Side-chain swaps in a nanobody against dTDP-4-dehydrorhamnose 3,5-epimerase

The target was dTDP-4-dehydrorhamnose 3,5-epimerase, an enzyme of rhamnose biosynthesis, and the binder was a nanobody. All structures and binding effects here were predicted by a model, and experiments might show otherwise.

Target sequence: MIFTATALEGVWIVDLDRREDERGYFARSYDAAEFAAHGLQPCDRQWSVSFNRLAGTLRGLHWQADPHQEAKLVRCTRGRVFDVAVDLRASSPTRGQHVAVELSATTGRALYIPPGCAHGFQTLEADSELLYGISPEYVGGAARGVRFDDRRLAIPWPLPPVALSPRDLDLPEWQP

Starting nanobody: EVQLVESGGGLVQAGGSLRLSCVASGITEPSPRLAWYRQPPGNERDWVATIAGSNTAYADSVKGRFTVSRDNAKNTLYLQMNSLEPEDTATYYCWDFENKIWGQGTLVTVSS

In silico complex, binder last:
């Protein structure tokens, strides 16, 4: 795997190291030893699929409250998405800033999101699918979120939002 | 009523540059989020770039070549397009997310 640091400490772009031949390619998409070598928390306790029919489908911004804060590894397996990590860590010099990355099935690019960051995405194509792993596992009572359109976070979402859930629409503005 | 008018399109050779403008009228305060889209001939409208506050985002196909900016005092959104390629040929539109309106578009043609 190829690891590229972002402007947010602990947020990494994770690219495939493709071994190509006439049949196509092979690439390791997750390796716990490579994660440990970069100081990254494992993302293998639960793997989930999010399939989204409409372009512009927006989910987020979400995290789990302490002590259930999770790391995520997010990859697009169909279509394309605008994927966002937001730094909400109270002591971080980049608090309130974000990283946005296009993820696509074509590239196989993933985003690693450490504990203390919120996650959201917007689909750029119809029938877009994410596969993501988390550690530790999901705890429903610990789920937290902030509005996708929070004016201070100012996430530059590419499309008019569609298919927002009532729960995501009811999320509070960010209270730093 | 709110209106958006794009300008600055034209014919340019590959490797050249253009700067597009989108002037908003009939607004009472600057919109929080604005974007550029483009529609290549015979194709659907594609996202190019978004600006929200001081934050910007770009489609991968234009990263490093295009820069979105705004001047709130003039109610104007800009798109600086450098290193133009024939694939950038399209009608370029601005979009206001708050007022949910499109401009009429400005045509950019990039010759090889």
């Amino acid at each position: 795997m190829i690891f590229t640091a972002t402007a947010l400490e602990g947020v990494w772009i994770v690219d495939l190291d493709r071994r190509e031949d006439e049949r196509g390619y092979f690439a390791r998409s997750y390796d716990a030893a490579e994660f440990a070598a970069h100081g990254l928390q494992p993302c293998d306790r639960q793997w989930s699929v999010s399939f989204n029919r409409l372009a512009g489908t927006l989910r987020g911004l979400h995290w789990q409250a302490d002590p259930h804060q999770e790391a995520k590894l997010v990859r697009c397996t169909r279509g394309r998405v605008f994927d966002v990590a937001v730094d909400l860590r109270a002591s971080s010099p980049t608090r309130g800033q974000h990283v946005a990355v296009e993820l696509s099935a074509t590239t196989g690019r993933a985003l690693y999101i450490p504990p203390g960051c919120a996650h959201g995405f917007q689909t750029l194509e119809a029938d877009s699918e994410l596969l993501y792993g988390i550690s530790p596992e999901y705890v429903g009572g610990a789920a937290r979120g902030v509005r996708f359109d929070d004016r201070r976070l100012a996430i530059p979402w590419p499309l008019p939002p569609v298919a927002l859930s009532p729960r995501d629409l009811d999320l509070p503005e960010w209270q730093p | 009523e709110v209106q958006l008018v794009e300008s600055g399109g034209g014919l340019v050779q590959a490797g050249g540059s253009l700067r597009l403008s989108c002037v908003a009228s009939g607004i009472t305060e600057p919109s929080p989020r604005l974007a550029w889209y483009r529609q290549p001939p015979g194709n659907e409208r594609d996202w190019v770039a978004t600006i929200a506050g001081s934050n910007t985002a770009y489609a991968d196909s234009v990263k490093g070549r295009f820069t979105v900016s705004r001047d709130n005092a003039k109610n104007t959104l800009y798109l600086q397009m450098n290193s133009l390629e024939p694939e950038d040929t399209a009608t370029y539109y601005c979009w206001d997310f708050e007022n949910k309106i499109w401009g009429q578009g400005t045509l950019v043609t990039v010759s090889s």

Residues are numbered sequentially along each chain, not by an antibody scheme. The starting design sat mainly against a proline-rich target loop running from R151 to P160. From CDR2, T50, A52, N55 and A57 gathered around the target's P156, with T50 and N55 also hydrogen bonding to the loop's backbone. The binder's W95 and F97, in CDR3, lay against the target's L159–P160 stretch, while its P32 and E98 met the target's R151. The framework took part too: Y37 and W47 engaged the target's P158, and D60 lay near the target's E102, a like charge.

Each variant was made from the best design so far, called the parent sequence, and compared with it.

Variant 1. The swap was N to L at position 55 in CDR2. The asparagine had rested against the target's H98 and P156 and hydrogen bonded to the backbone of its L153 and A154. Predicted binding was much weaker, and the parent sequence was kept. The model could not place the variant with confidence. Leucine is close to asparagine in size but has no amide, so the loss probably came from those hydrogen bonds.

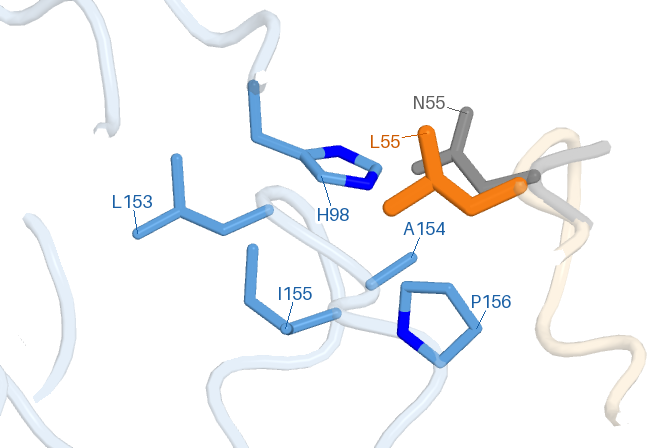
N to L at position 55, overlaid on the parent's pose near the target's H98, L153 and A154, with the old side chain gray, the new one orange and target residues blue. These views use one predicted model apiece and draw its polar contacts as dashes; the text counts only contacts that most of the models share.

Variant 2. Two swaps came together: R to K at position 33 in CDR1 and E to D at position 98 in CDR3. The arginine had grazed the target's I155 and W157, and the glutamate had formed a salt bridge with its R151. The predicted effect was positive, and this became the parent sequence. K33 lightly touched the target's D149, I155 and W157, while D98 held no lasting contact. These contacts did not explain the gain, and neither swap could be credited alone.

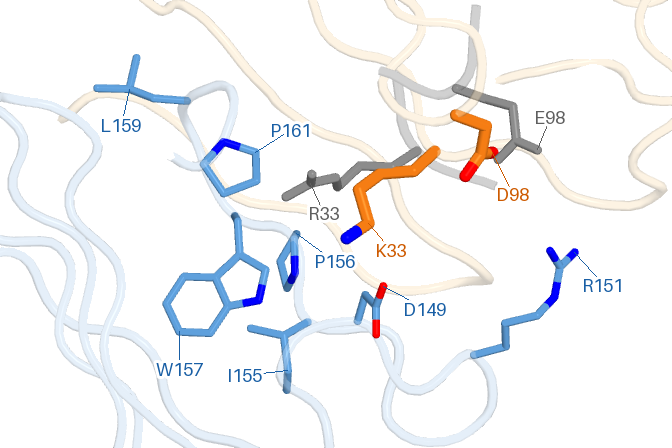
R to K at position 33 and E to D at position 98, with the target's D149, R151, I155 and W157.

Variant 3. A to L at position 52 enlarged a CDR2 residue that had sat against the target's A154 and P156. The result was a large predicted loss, so alanine stayed. No reliable binding pose emerged. Leucine's branched, nonpolar end may have fitted poorly against the loop, and it could offer no hydrogen bond to the backbone there.

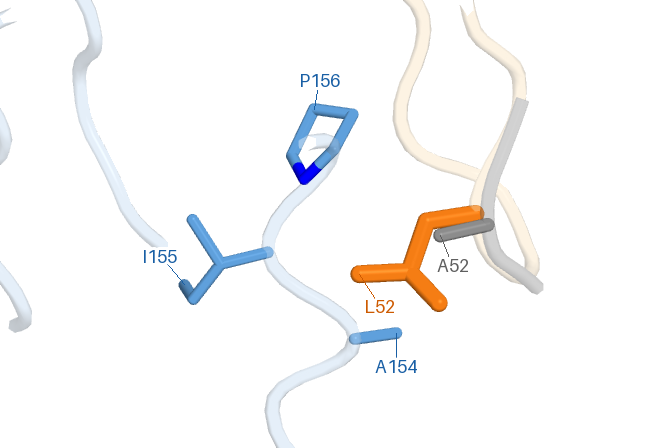
A to L at position 52, overlaid on the parent's pose beside the target's A154, I155 and P156.

Variant 4. A to G at position 57 removed a CDR2 methyl group that had touched the target's F82 and P156. Predicted binding was essentially unchanged, and the parent sequence stood. Glycine only brushed P156 and no longer reached F82, which suggested that the methyl's packing contributed little.

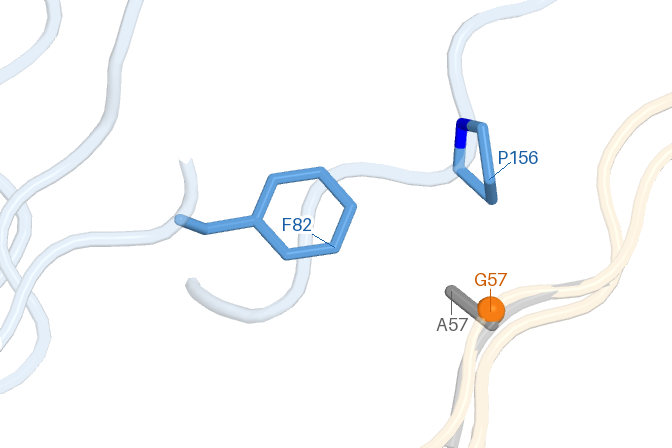
A to G at position 57, with the target's F82 and P156.

Variant 5. The swap was T to L at position 50 in CDR2, where threonine had leaned on the target's P156 and hydrogen bonded to the backbone of its W157. By the model, this variant was far less likely to bind, and it was dropped. Its placement on the target was uncertain. Leucine probably removed a useful hydroxyl while adding bulk where the two proteins were already close.

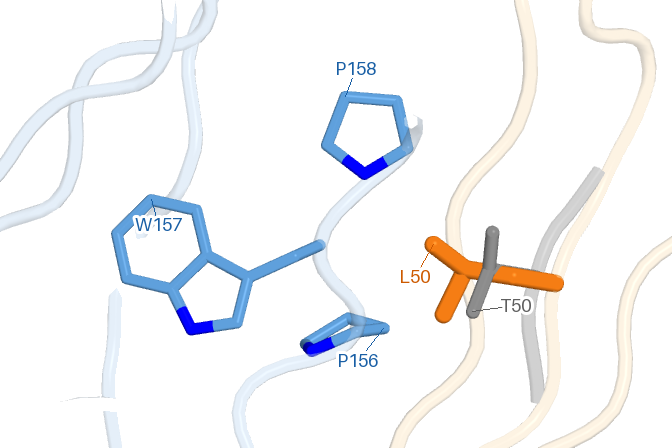
T to L at position 50, overlaid on the parent's pose by the target's P156, W157 and P158.

Variant 6. This variant combined K to W at position 33 with N to R at position 55. The lysine had skimmed the target's D149, I155 and W157, and the asparagine had bonded to the backbone of its L153 and A154 beside H98 and P156. The pair was expected to be a much weaker binder and was not kept. W33 lay against the target's F148 and W157. R55 hydrogen bonded to the target's H98 and the backbone of G96 and L153, but lost the A154 bond and the P156 contact. New contacts did not guarantee a gain, and this variant alone could not show which swap was responsible.

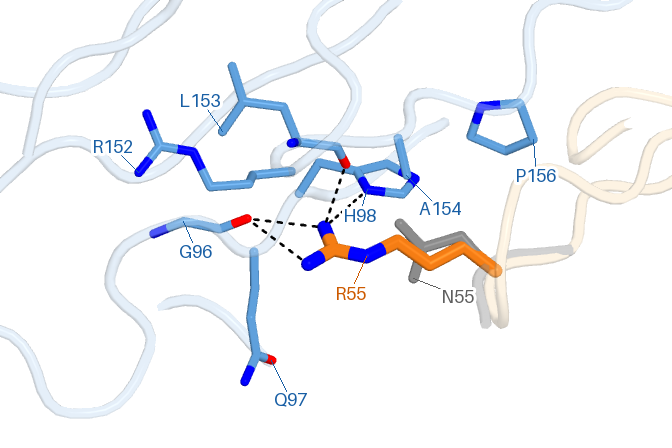
N to R at position 55, with the target's G96, H98, L153 and A154.

Variant 7. T to N at position 50 was paired with A to R at position 57. Both old residues had touched the target's P156, with threonine also bonding to its W157 backbone and alanine meeting its F82. The predicted effect was strongly negative, leaving the parent sequence in place. The model found no convincing pose. Asparagine may have misplaced the hydrogen bond, or arginine may have crowded F82; the two could not be separated.

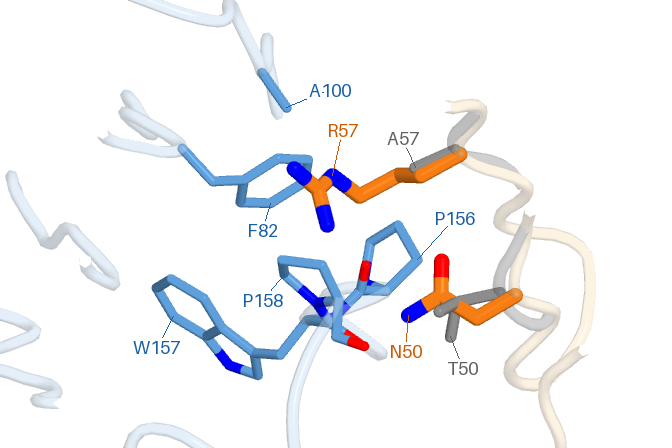
T to N at position 50 and A to R at position 57, overlaid on the parent's pose near the target's F82, P156 and W157.

Variant 8. N to S at position 55 put a small hydroxyl in place of the amide that had bonded to the target's L153 and A154 backbone. Predicted binding fell sharply, and asparagine was retained. The complex could not be modelled with confidence. With leucine also unfavorable, the position seemed to need both the reach and the bonding pattern of the amide, and polarity alone was not enough.

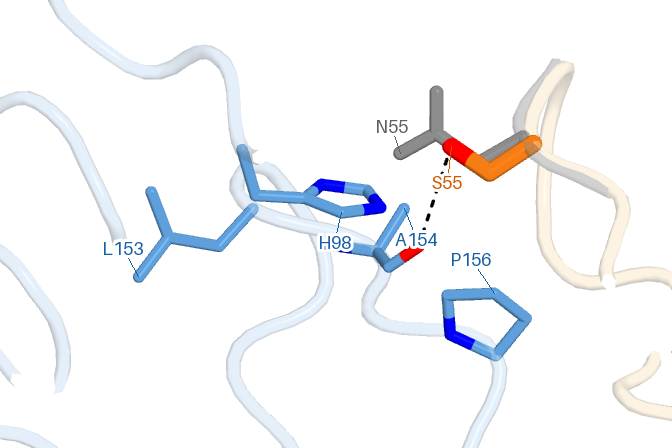
N to S at position 55, with the target's H98, L153, A154 and P156.

Variant 9. The swap was K to Y at position 33, where lysine had made only glancing contact with the target's D149, I155 and W157. There was no clear predicted gain or loss, so lysine stayed. Tyrosine settled against the target's A154 instead. The position evidently had room for a ring, but packing on that small side chain seemed to add little.

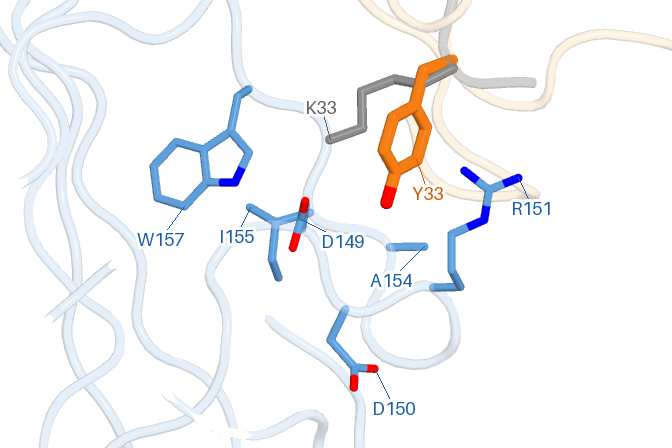
K to Y at position 33, with the target's D149, A154, I155 and W157.

Variant 10. S to F at position 31 changed a CDR1 residue that had just grazed the target's R151. The predicted effect was neutral, and the parent sequence was unchanged. Phenylalanine likewise hardly reached R151. At this edge of the interface, a large ring apparently found nothing to cover.

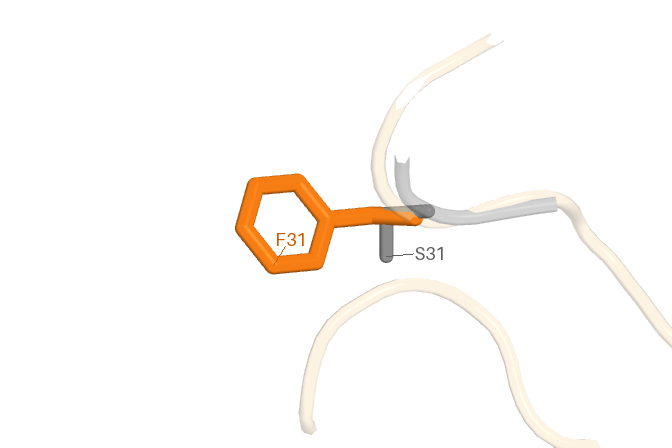
S to F at position 31, with no target residue close enough to be drawn.

Variant 11. D to K at position 98 reversed the charge of a binder residue that had no consistent target contact in the parent sequence. The variant was far less likely to bind, by the model, and was discarded. It had no dependable pose. Since glutamate here had earlier paired with the target's R151, repulsion between two positive charges was a plausible cause.

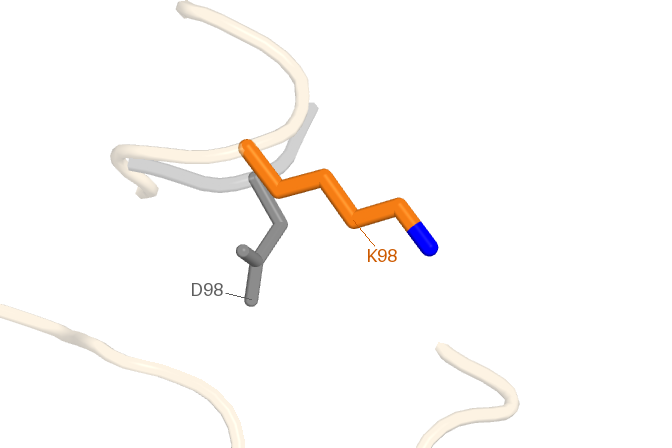
D to K at position 98, overlaid on the parent's pose, with no target residue near enough to be drawn.

Variant 12. T to P at position 50 came with A to S at position 57. Threonine had bonded to the target's W157 backbone, alanine had met its F82, and both had touched its P156. A large predicted loss followed, and neither swap was kept. The pose was unresolved. Proline lacks the hydroxyl and can distort a strand, making it the likelier cause, though serine was never tested alone.

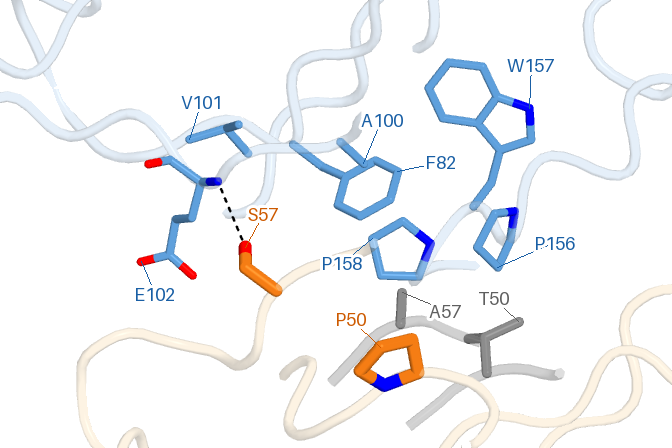
T to P at position 50 and A to S at position 57, with the target's F82, P156 and W157.

Variant 13. The swaps were A to M at position 52 and F to M at position 97. The alanine had lain against the target's A154 and P156, and the CDR3 phenylalanine against its L159 and P160. This was expected to be a far weaker binder, so the parent sequence stayed. The model did not settle on a pose. Methionine may have suited position 52 as poorly as leucine did, or been a poor substitute for the flat ring at 97.

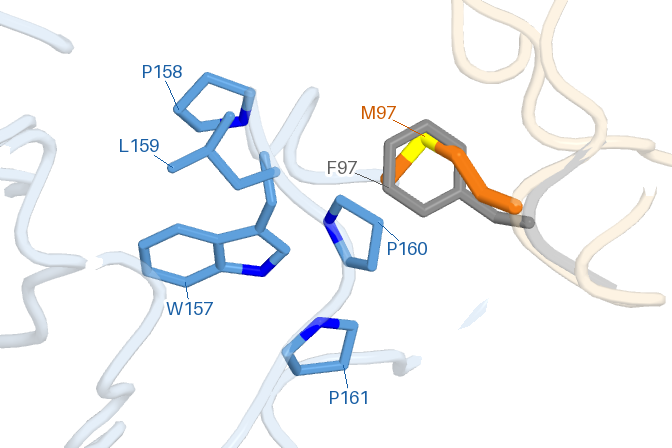
F to M at position 97, overlaid on the parent's pose by the target's L159, P160 and P161.

Variant 14. S to D at position 31 was combined with F to I at position 97. The serine had brushed the target's R151, and the phenylalanine had covered its L159 and P160. Predicted binding was much weaker, and the variant was set aside. Again there was no trustworthy pose. Aromatic rings pack well against proline, so losing F97 was a reasonable suspect, but the added charge at 31 could not be ruled out.

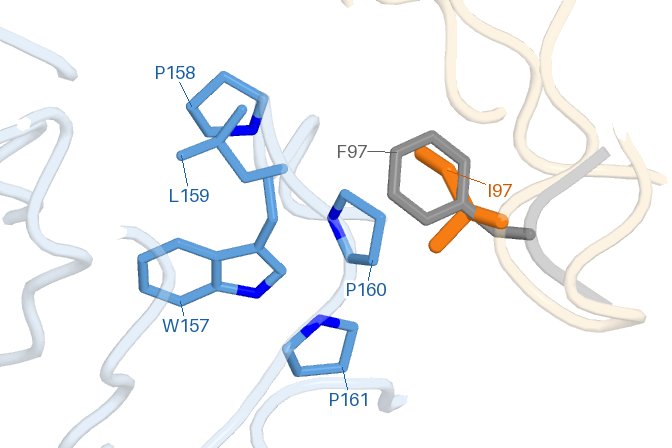
F to I at position 97, with the target's L159, P160 and P161.

Variant 15. K to W at position 33 was now made alone, replacing the lysine that lightly touched the target's D149, I155 and W157. It gave a predicted gain and became the parent sequence. Tryptophan packed against the target's F148, D149 and W157, and the binder's F97 gained contact with the target's P161. The broad indole probably reached an aromatic patch that tyrosine had missed. This also pointed to arginine at 55 as the source of the loss in variant 6.

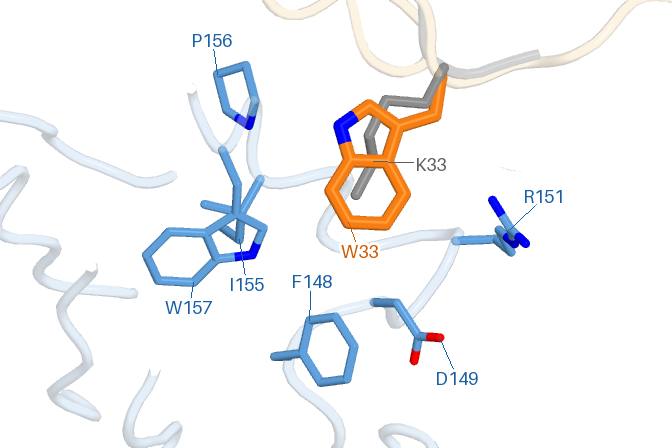
K to W at position 33, with the target's F148, D149 and W157.

Variant 16. The swap was A to H at position 52, where alanine had rested on the target's A154 and P156. Predicted binding was stronger, and histidine joined the parent sequence. It kept both contacts, added packing against the target's I155 and hydrogen bonded to that residue's backbone. Size alone therefore could not explain the loss with leucine. A flat, polar ring seemed to suit this stretch of backbone better than a branched hydrocarbon.

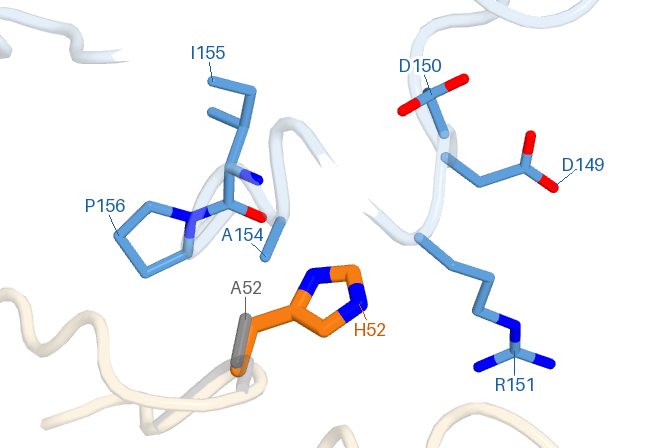
A to H at position 52, with the target's A154, I155 and P156.

Variant 17. D to R at position 98 replaced an aspartate that, in the current parent sequence, formed a salt bridge with the target's R151. The predicted effect was negative, and aspartate was kept. Arginine made no stable contact with the target. As with lysine, a positive side chain probably sat poorly near R151, and here it also cost the salt bridge.

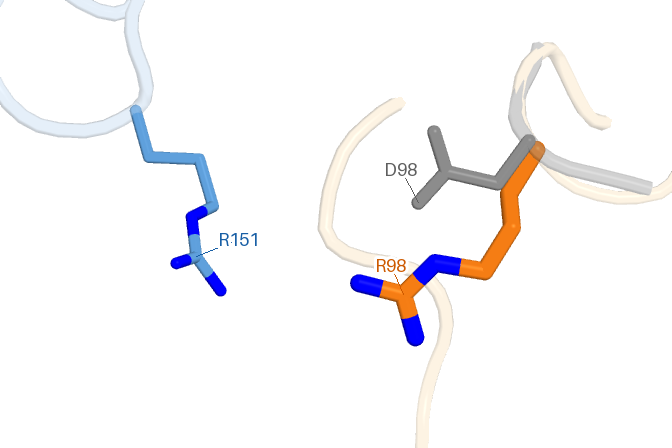
D to R at position 98, with the target's R151.

The best design overall was variant 16, which differed from the start by R to W at position 33, A to H at position 52 and E to D at position 98. Its predicted binding was far stronger than the starting design's, and its interface was modelled with confidence.

Final nanobody: EVQLVESGGGLVQAGGSLRLSCVASGITEPSPWLAWYRQPPGNERDWVATIHGSNTAYADSVKGRFTVSRDNAKNTLYLQMNSLEPEDTATYYCWDFDNKIWGQGTLVTVSS

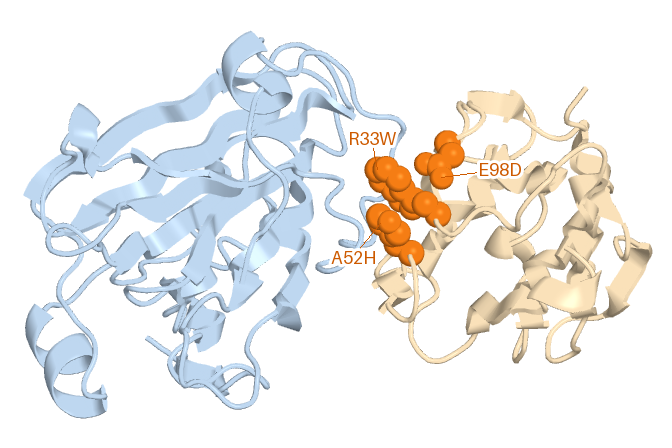
The whole final complex, with the target pale blue, the binder pale orange and the side chains that differ from the start as orange spheres.

Against this target, the predictions favored a binder that hydrogen bonded to the loop's backbone and laid rings over its nonpolar surface. In CDR2, that meant threonine at 50, histidine at 52 and asparagine at 55, bonding to the target's W157, I155 and L153–A154 respectively. They also favored tryptophan at 33, against the target's F148 and W157, and an acidic residue at 98, near its R151. Phenylalanine at 97 appeared worth keeping over the target's L159 to P161, although it was only replaced in paired swaps. The binder's Y37, W47 and W95 also supported the interface but were never varied, nor was D60.

Position 31 tolerated phenylalanine and position 57 glycine, without predicted benefit. The changes to avoid, by these predictions, were a positive charge at 98, leucine at 52, and giving up the threonine at 50 or the asparagine at 55.